Client: What surface of the target does this nanobody cover?

Consultant: A mostly helical patch, with a short stretch of loop, on the LXG domain of a Butyrivibrio WXG superfamily protein. Every structure and outcome here is computed, not measured.

Client: I number each chain sequentially, without an antibody scheme.

The target is: MISNELKGELQNEIKILYQNYEQEAIKAYMPLIKALTNAVLPYTATGGKEIQNIIQGIQNGVEAYKHTDIIGMADALATALININERQWKV

The starting nanobody, our first baseline, is: EVQLVESGGGLVQTGDSLRLSCAASGSNLEIIVMAWFRQAPGKQRELVARVSDDDSTLYADFAKVRFTISRDTAKQTVYLQMSSLRPEDTAVYYCAVIINFNLYWGQGTQVTVSS

Computed backbone of the complex, before any changes:
């Protein structure tokens, strides 16, 4: 289950990235990506479209981070968050 | 190329212990999390336990008391120590590892617990 705390952290990071408060947002990005990865892992065995989209968002975010693509980083998290909100969390 | 090699399964009696191992081969691996899943006949594959690169752990309810996950970072290996085994623990046990944010599965190792 993706916690309300993690959802809130995702929302705040997306906001900060789009507002161009970049130094602290960039530092927080990869720890947040790792937290999301750990939270999604239990659901990877049963799959589903939303889980696949969250994983794709993680991978896109990592790639954007490598290129310091701030908008791409924010877009990747926003995509993941949409799929978190649409998914019924079944194991 | 990444390869996962599982070992340690087998046929045991109720009450026995087993230790499963899974080694990730390859160089320059950024291992994010290592995990064990299991799949009993006629059931879906389910998480048993996972350990993250900061050593935090998560256990399924059935595993919290009897199973211990651990890792050896130098060997890129995850272990599952299973104690007080029961017939309902009979399953194929799968190693799963996230490396560079990609998910890899082992081939599975059979654990059979006779009454």
């Amino acid at each position: 289950m993706i916690s309300n705390e993690l959802k809130g952290e995702l929302q705040n990071e997306i906001k900060i990235l789009y507002q161009n408060y970049e130094q602290e947002a960039i530092k927080a990005y990869m720890p947040l990506i790792k937290a999301l990865t750990n939270a999604v892992l239990p659901y990877t065995a049963t799959g589903g479209k939303e889980i696949q989209n969250i994983i794709q968002g993680i991978q896109n975010g990592v790639e954007a981070y490598k290129h310091t693509d701030i908008i791409g980083m924010a877009d990747a998290l926003a995509t993941a968050l949409i799929n978190i909100n649409e998914r019924q969390w079944k194991v | 190329e990444v390869q996962l090699v599982e070992s340690g399964g087998g046929l045991v009696q109720t009450g026995d212990s087993l230790r499963l191992s899974c080694a990730a081969s390859g160089s320059n691996l950024e291992i994010i999390v290592m995990a064990w899943f299991r799949q009993a006949p006629g059931k879906q594959r389910e998480l048993v336990a996972r350990v993250s690169d900061d050593d935090s752990t998560l256990y399924a309810d059935f595993a919290k008391v009897r199973f211990t996950i651990s890792r050896d970072t130098a060997k890129q290996t995850v272990y599952l120590q299973m104690s007080s085994l029961r017939p309902e623990d009979t399953a194929v046990y799968y190693c799963a590892v996230i490396i560079n944010f990609n998910l890899y599965w082992g081939q599975g190792t059979q654990v059979t617990v006779s009454s």

Can I order D53S+D55G without worrying about losing binding?

Consultant: No, predicted binding drops sharply. In CDR2, Asp53 forms a salt bridge with target Lys34, while Asp55 has no steady partner. The variant has no reliable pose, plausibly because serine cannot replace that charge.

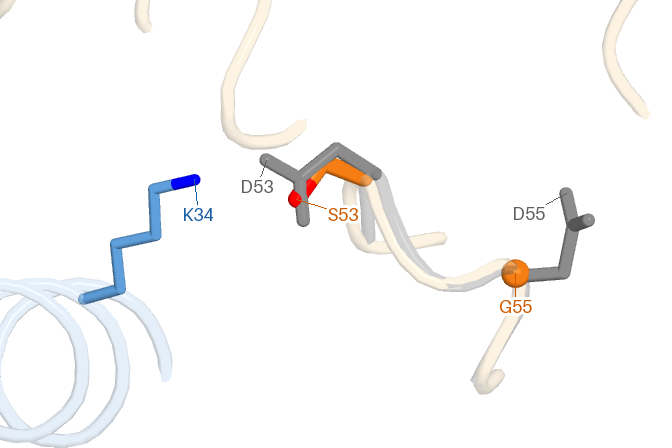
D53S+D55G overlaid on the baseline pose near target Lys34, with old side chains gray, new ones orange and target residues blue. These views use one predicted model apiece and draw its polar contacts as dashes; some don't hold up in repeat predictions, and the text doesn't count them.

Client: Tighter or looser binding after I32Y+S52Y?

Consultant: Much looser, by prediction. CDR1's Ile32 rests against target Lys34, and CDR2's Ser52 hydrogen-bonds to target Asn38. Two large rings may crowd this spot, though the variant's placement is too uncertain to tell.

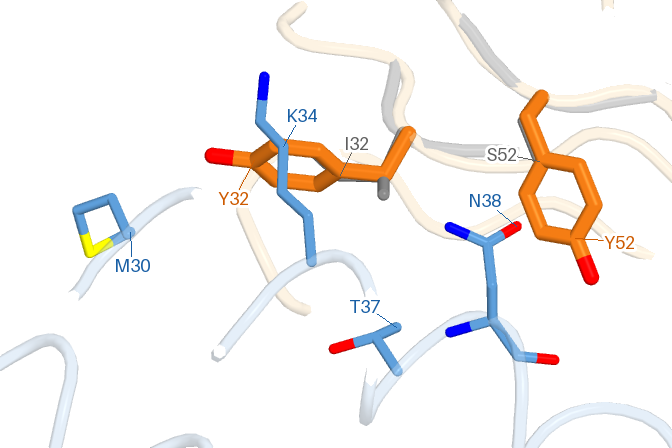
I32Y+S52Y overlaid on the baseline pose, with target Met30, Lys34, Thr37 and Asn38.

Client: I'm considering S52R+F101Y. Does it bind better or worse than the baseline?

Consultant: Far worse, as modelled, with no settled pose. Arginine replaces the small serine facing target Asn38, and tyrosine adds a hydroxyl to CDR3's Phe101, which lies against target Met30, Ile33, Lys34, Thr37, Ile58 and Val62. This round cannot separate their effects.

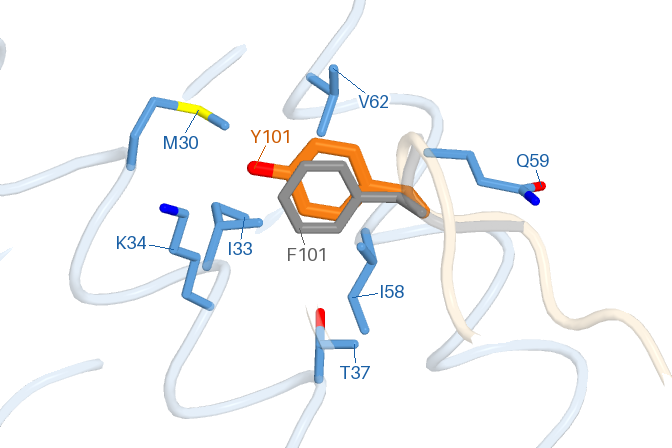
F101Y overlaid on the baseline pose, with target residues including Met30, Ile33 and Ile58.

Client: Does S52N+F101I hurt binding?

Consultant: Yes, predicted binding suffers badly, and no dependable complex emerges. Asparagine is polar but bulkier than Ser52, while isoleucine lacks Phe101's broad, flat face. Either could spoil the fit.

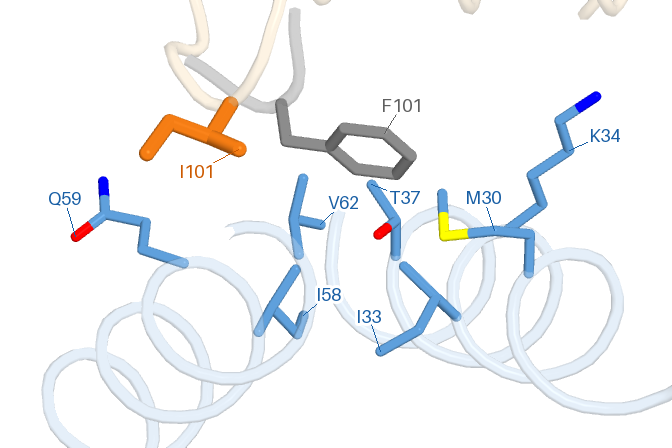
F101I with target residues including Ile33, Ile58 and Val62.

Client: Can I safely order V33A+N102K?

Consultant: Yes, binding is expected to improve, and this becomes the baseline. CDR1's Val33 leans on target Leu41, whereas alanine only grazes it. In CDR3, Lys102 gives up Asn102's hydrogen bond to target Gln59. Ser52 loses its hydrogen bond too, but Ile32 gains target Thr37, Ala35 meets target Leu41, and Arg50 bonds to target Asn38's backbone. Perhaps the smaller residue lets its neighbors settle closer, though neither mutation is isolated.

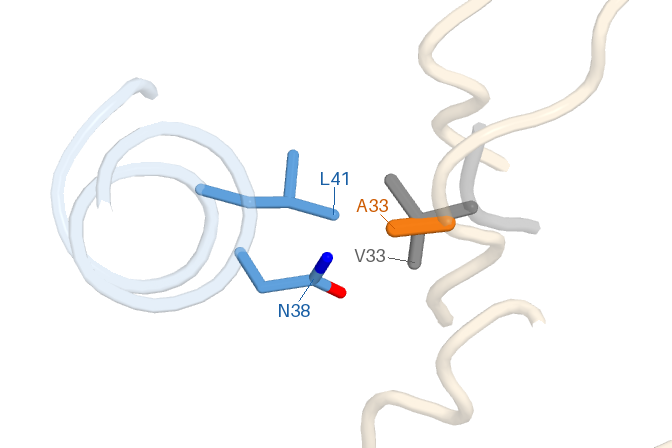
V33A with target Asn38 and Leu41.

Client: Tighter or looser after I98M+F101M?

Consultant: Far looser is the prediction. CDR3's Ile98 sits against target Thr37 and Leu41, next to Phe101's patch. Flexible methionines give no convincing pose, suggesting that shape matters as well as hydrophobicity.

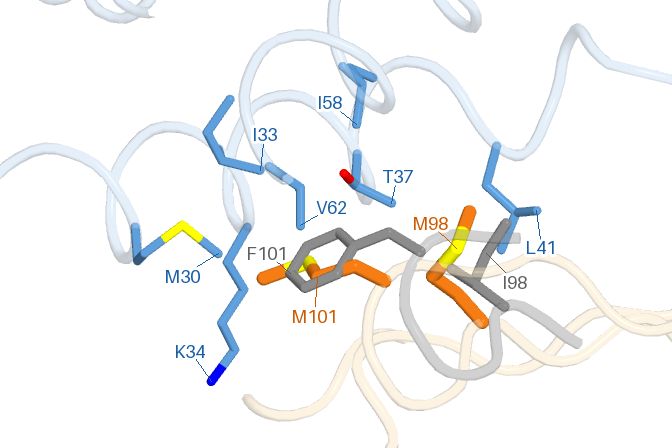
I98M+F101M with target residues including Thr37, Leu41 and Ile58.

Client: Would I98V+F101E bind better or worse?

Consultant: Much worse, by prediction, with no trustworthy pose. Valine shortens the side chain touching target Thr37 and Leu41. Glutamate brings charge to Phe101's largely nonpolar patch, where burying it is probably costly.

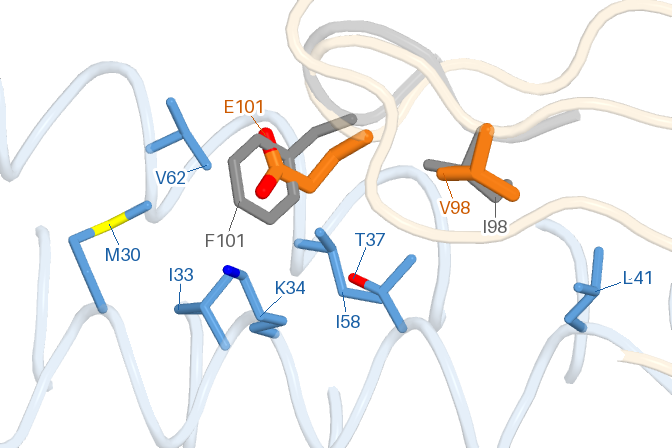
I98V+F101E with target residues including Ile33, Thr37 and Leu41.

Client: Does A33S+A96M hurt binding?

Consultant: No, it is predicted to help, and both join the baseline. Ser33's hydroxyl hydrogen-bonds to target Asn38, which alanine hardly reaches. In CDR3, Met96 presses against target Leu41 where Ala96 only brushes it. Ser52 also regains its bond to target Asn38. Together these gains seem to outweigh some lost packing at binder Ile32, Ala35 and Phe37.

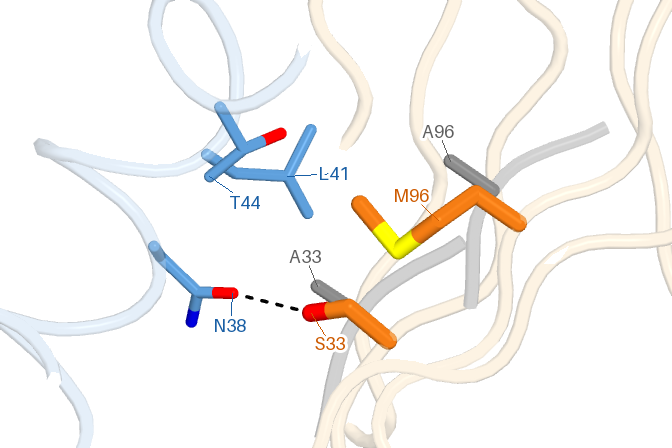
A33S+A96M with target Asn38, Leu41 and Thr44.

Client: Can I order S33R+L103I without losing binding?

Consultant: No, expected binding falls steeply, and the pose becomes uncertain. Arginine may be too long for Ser33's place beside target Asn38. Isoleucine branches earlier than CDR3's Leu103, possibly disturbing its fit against target Thr44 and Ile55.

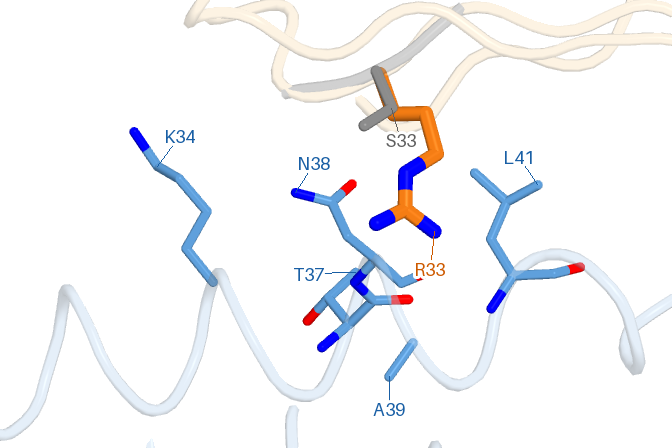
S33R overlaid on the baseline pose, with target residues including Asn38 and Leu41.

Client: Tighter or looser with L58W+I98L?

Consultant: Much looser, as computed. CDR2's Leu58 only skims target Pro42, yet tryptophan may not fit there. Leucine also reshapes Ile98's contact with target Thr37 and Leu41. Without a credible pose, the cause stays open.

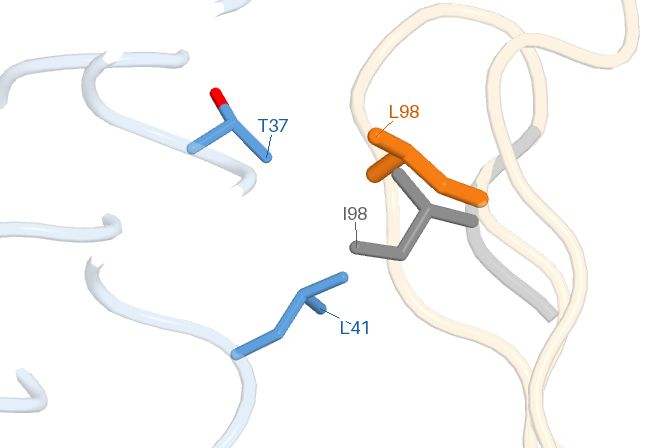
I98L with target Thr37 and Leu41.

Client: I'm weighing A35E+S52L. Better or worse than the baseline?

Consultant: Far worse in prediction, with no clear placement. CDR1's Ala35 lies just beside target Leu41, an unpromising neighbor for glutamate's charge, and leucine cannot make Ser52's hydrogen bond to target Asn38.

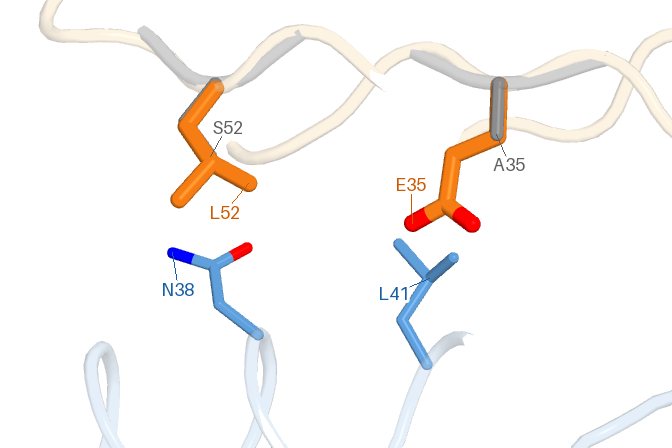
A35E+S52L overlaid on the baseline pose, with target Asn38 and Leu41.

Client: Does A35M+I98L hurt?

Consultant: Yes, modelled binding drops heavily, leaving no reliable complex. Ala35 and Ile98 both border target Leu41, so extra length at one or altered branching at the other may disrupt the packing around it.

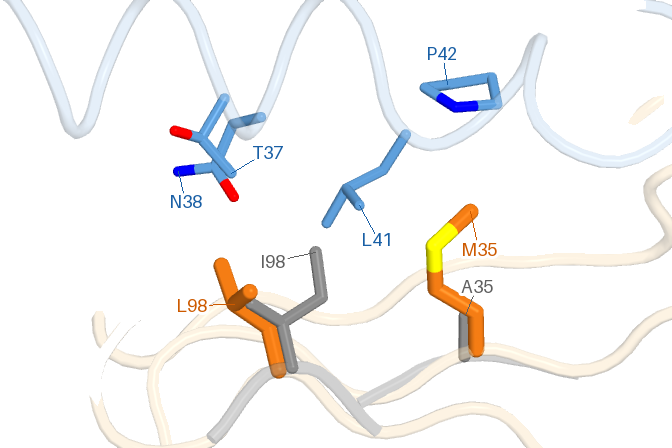
A35M+I98L with target Thr37, Asn38, Leu41 and Pro42.

Client: Is S33A+F101I safe to order?

Consultant: No, a large loss is predicted, with the pose unresolved. Alanine removes Ser33's bond to target Asn38, but an earlier baseline tolerates Ala33. Suspicion therefore falls on losing Phe101's ring from the hydrophobic patch.

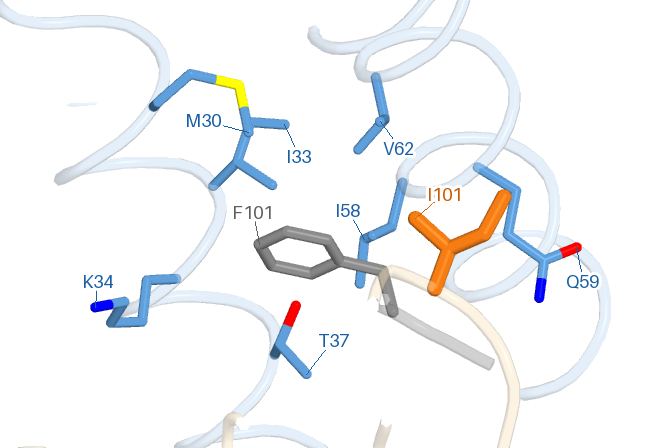
F101I overlaid on the baseline pose, with target residues including Met30, Ile58 and Val62.

Client: Tighter or looser after I32L+L58V?

Consultant: Looser, by prediction. Leu32 keeps contact with target Lys34 and adds target Thr37, while Val58 no longer reaches target Pro42. Ser52 loses its bond to target Asn38, and Asp53 its packing against target Lys34, which may outweigh the gain.

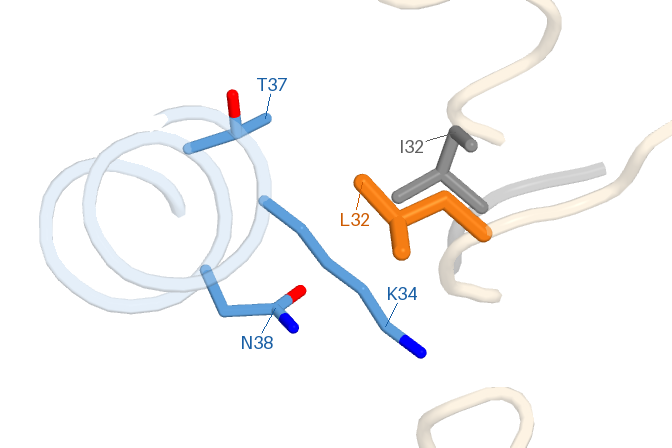
I32L with target Lys34, Thr37 and Asn38.

Client: Would A35V+S52H bind better or worse?

Consultant: Much worse, as modelled, and it finds no firm pose. Valine adds bulk beside target Leu41, and histidine does so beside target Asn38. Every Ser52 replacement is larger and fares badly, suggesting limited room, though each comes with another mutation.

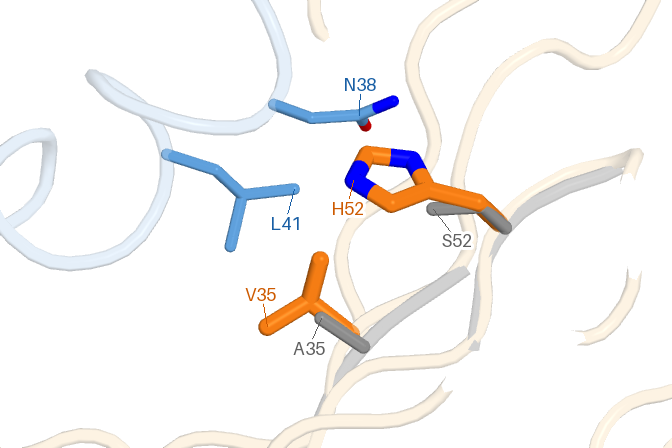
A35V+S52H overlaid on the baseline pose, with target Asn38 and Leu41.

Client: Does M96A+I98V hurt binding?

Consultant: Yes, predicted binding weakens. Val98 still meets target Thr37 and Leu41, but Ala96 scarcely reaches that leucine, and binder Phe37 and Arg50 lose it. New contacts, including a salt bridge from binder Glu30 to target Lys34, apparently fail to compensate. Since a pose survives with Val98, glutamate looks the likelier culprit in I98V+F101E.

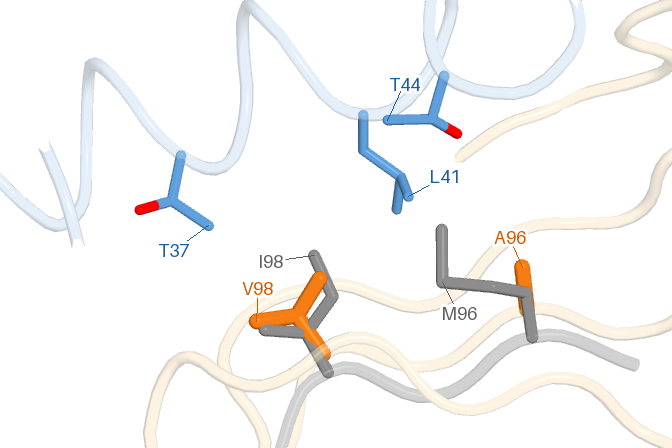
M96A+I98V with target Thr37, Leu41 and Thr44.

Client: Can I order F101Y+K102H without worrying?

Consultant: Yes, predicted binding improves, and both are kept. Tyr101 preserves phenylalanine's packing and its backbone hydrogen bond to target Gln59. His102 rests against that glutamine, which lysine only brushes. That may explain the gain, though the mutations come together. Tyrosine's fit here also points to arginine as the trouble in S52R+F101Y.

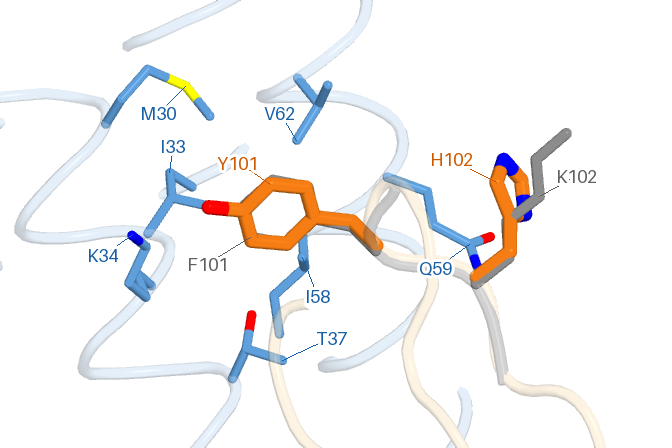
F101Y+K102H with target residues including Ile33, Ile58 and Gln59.

Client: Which design is best overall?

Consultant: This last baseline, predicted to bind far better than the start. It carries V33S+A96M+F101Y+N102H: EVQLVESGGGLVQTGDSLRLSCAASGSNLEIISMAWFRQAPGKQRELVARVSDDDSTLYADFAKVRFTISRDTAKQTVYLQMSSLRPEDTAVYYCMVIINYHLYWGQGTQVTVSS

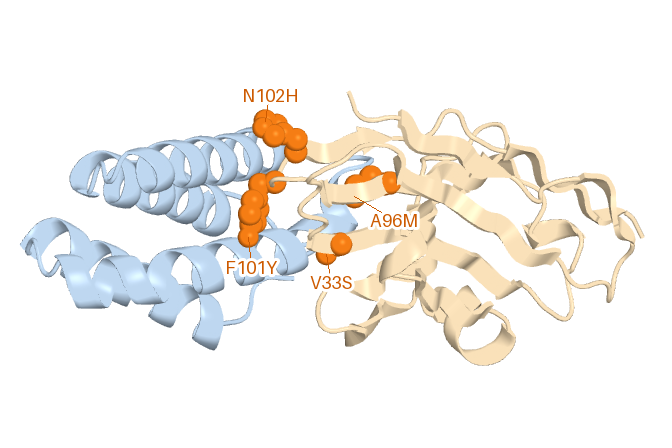
The final complex, with the target pale blue, the binder pale orange and side chains that differ from the start as orange spheres.

Client: So what does this target want from a binder?

Consultant: The predictions favor an aromatic ring at binder position 101, covering the patch around target Ile33, Ile58 and Val62, with His102 against target Gln59. They favor hydrophobic packing around target Leu41 from Met96, Ile98 and framework Phe37, with Leu103 against target Thr44 and Ile55. Small serines at binder positions 33 and 52 suit target Asn38, and Asp53 pairs with target Lys34.

Because the mutations come in pairs, the warnings are inferences: avoid bulk at binder positions 33, 35 and 52, reshaping Ile98, removing Asp53's charge, or losing the ring at 101.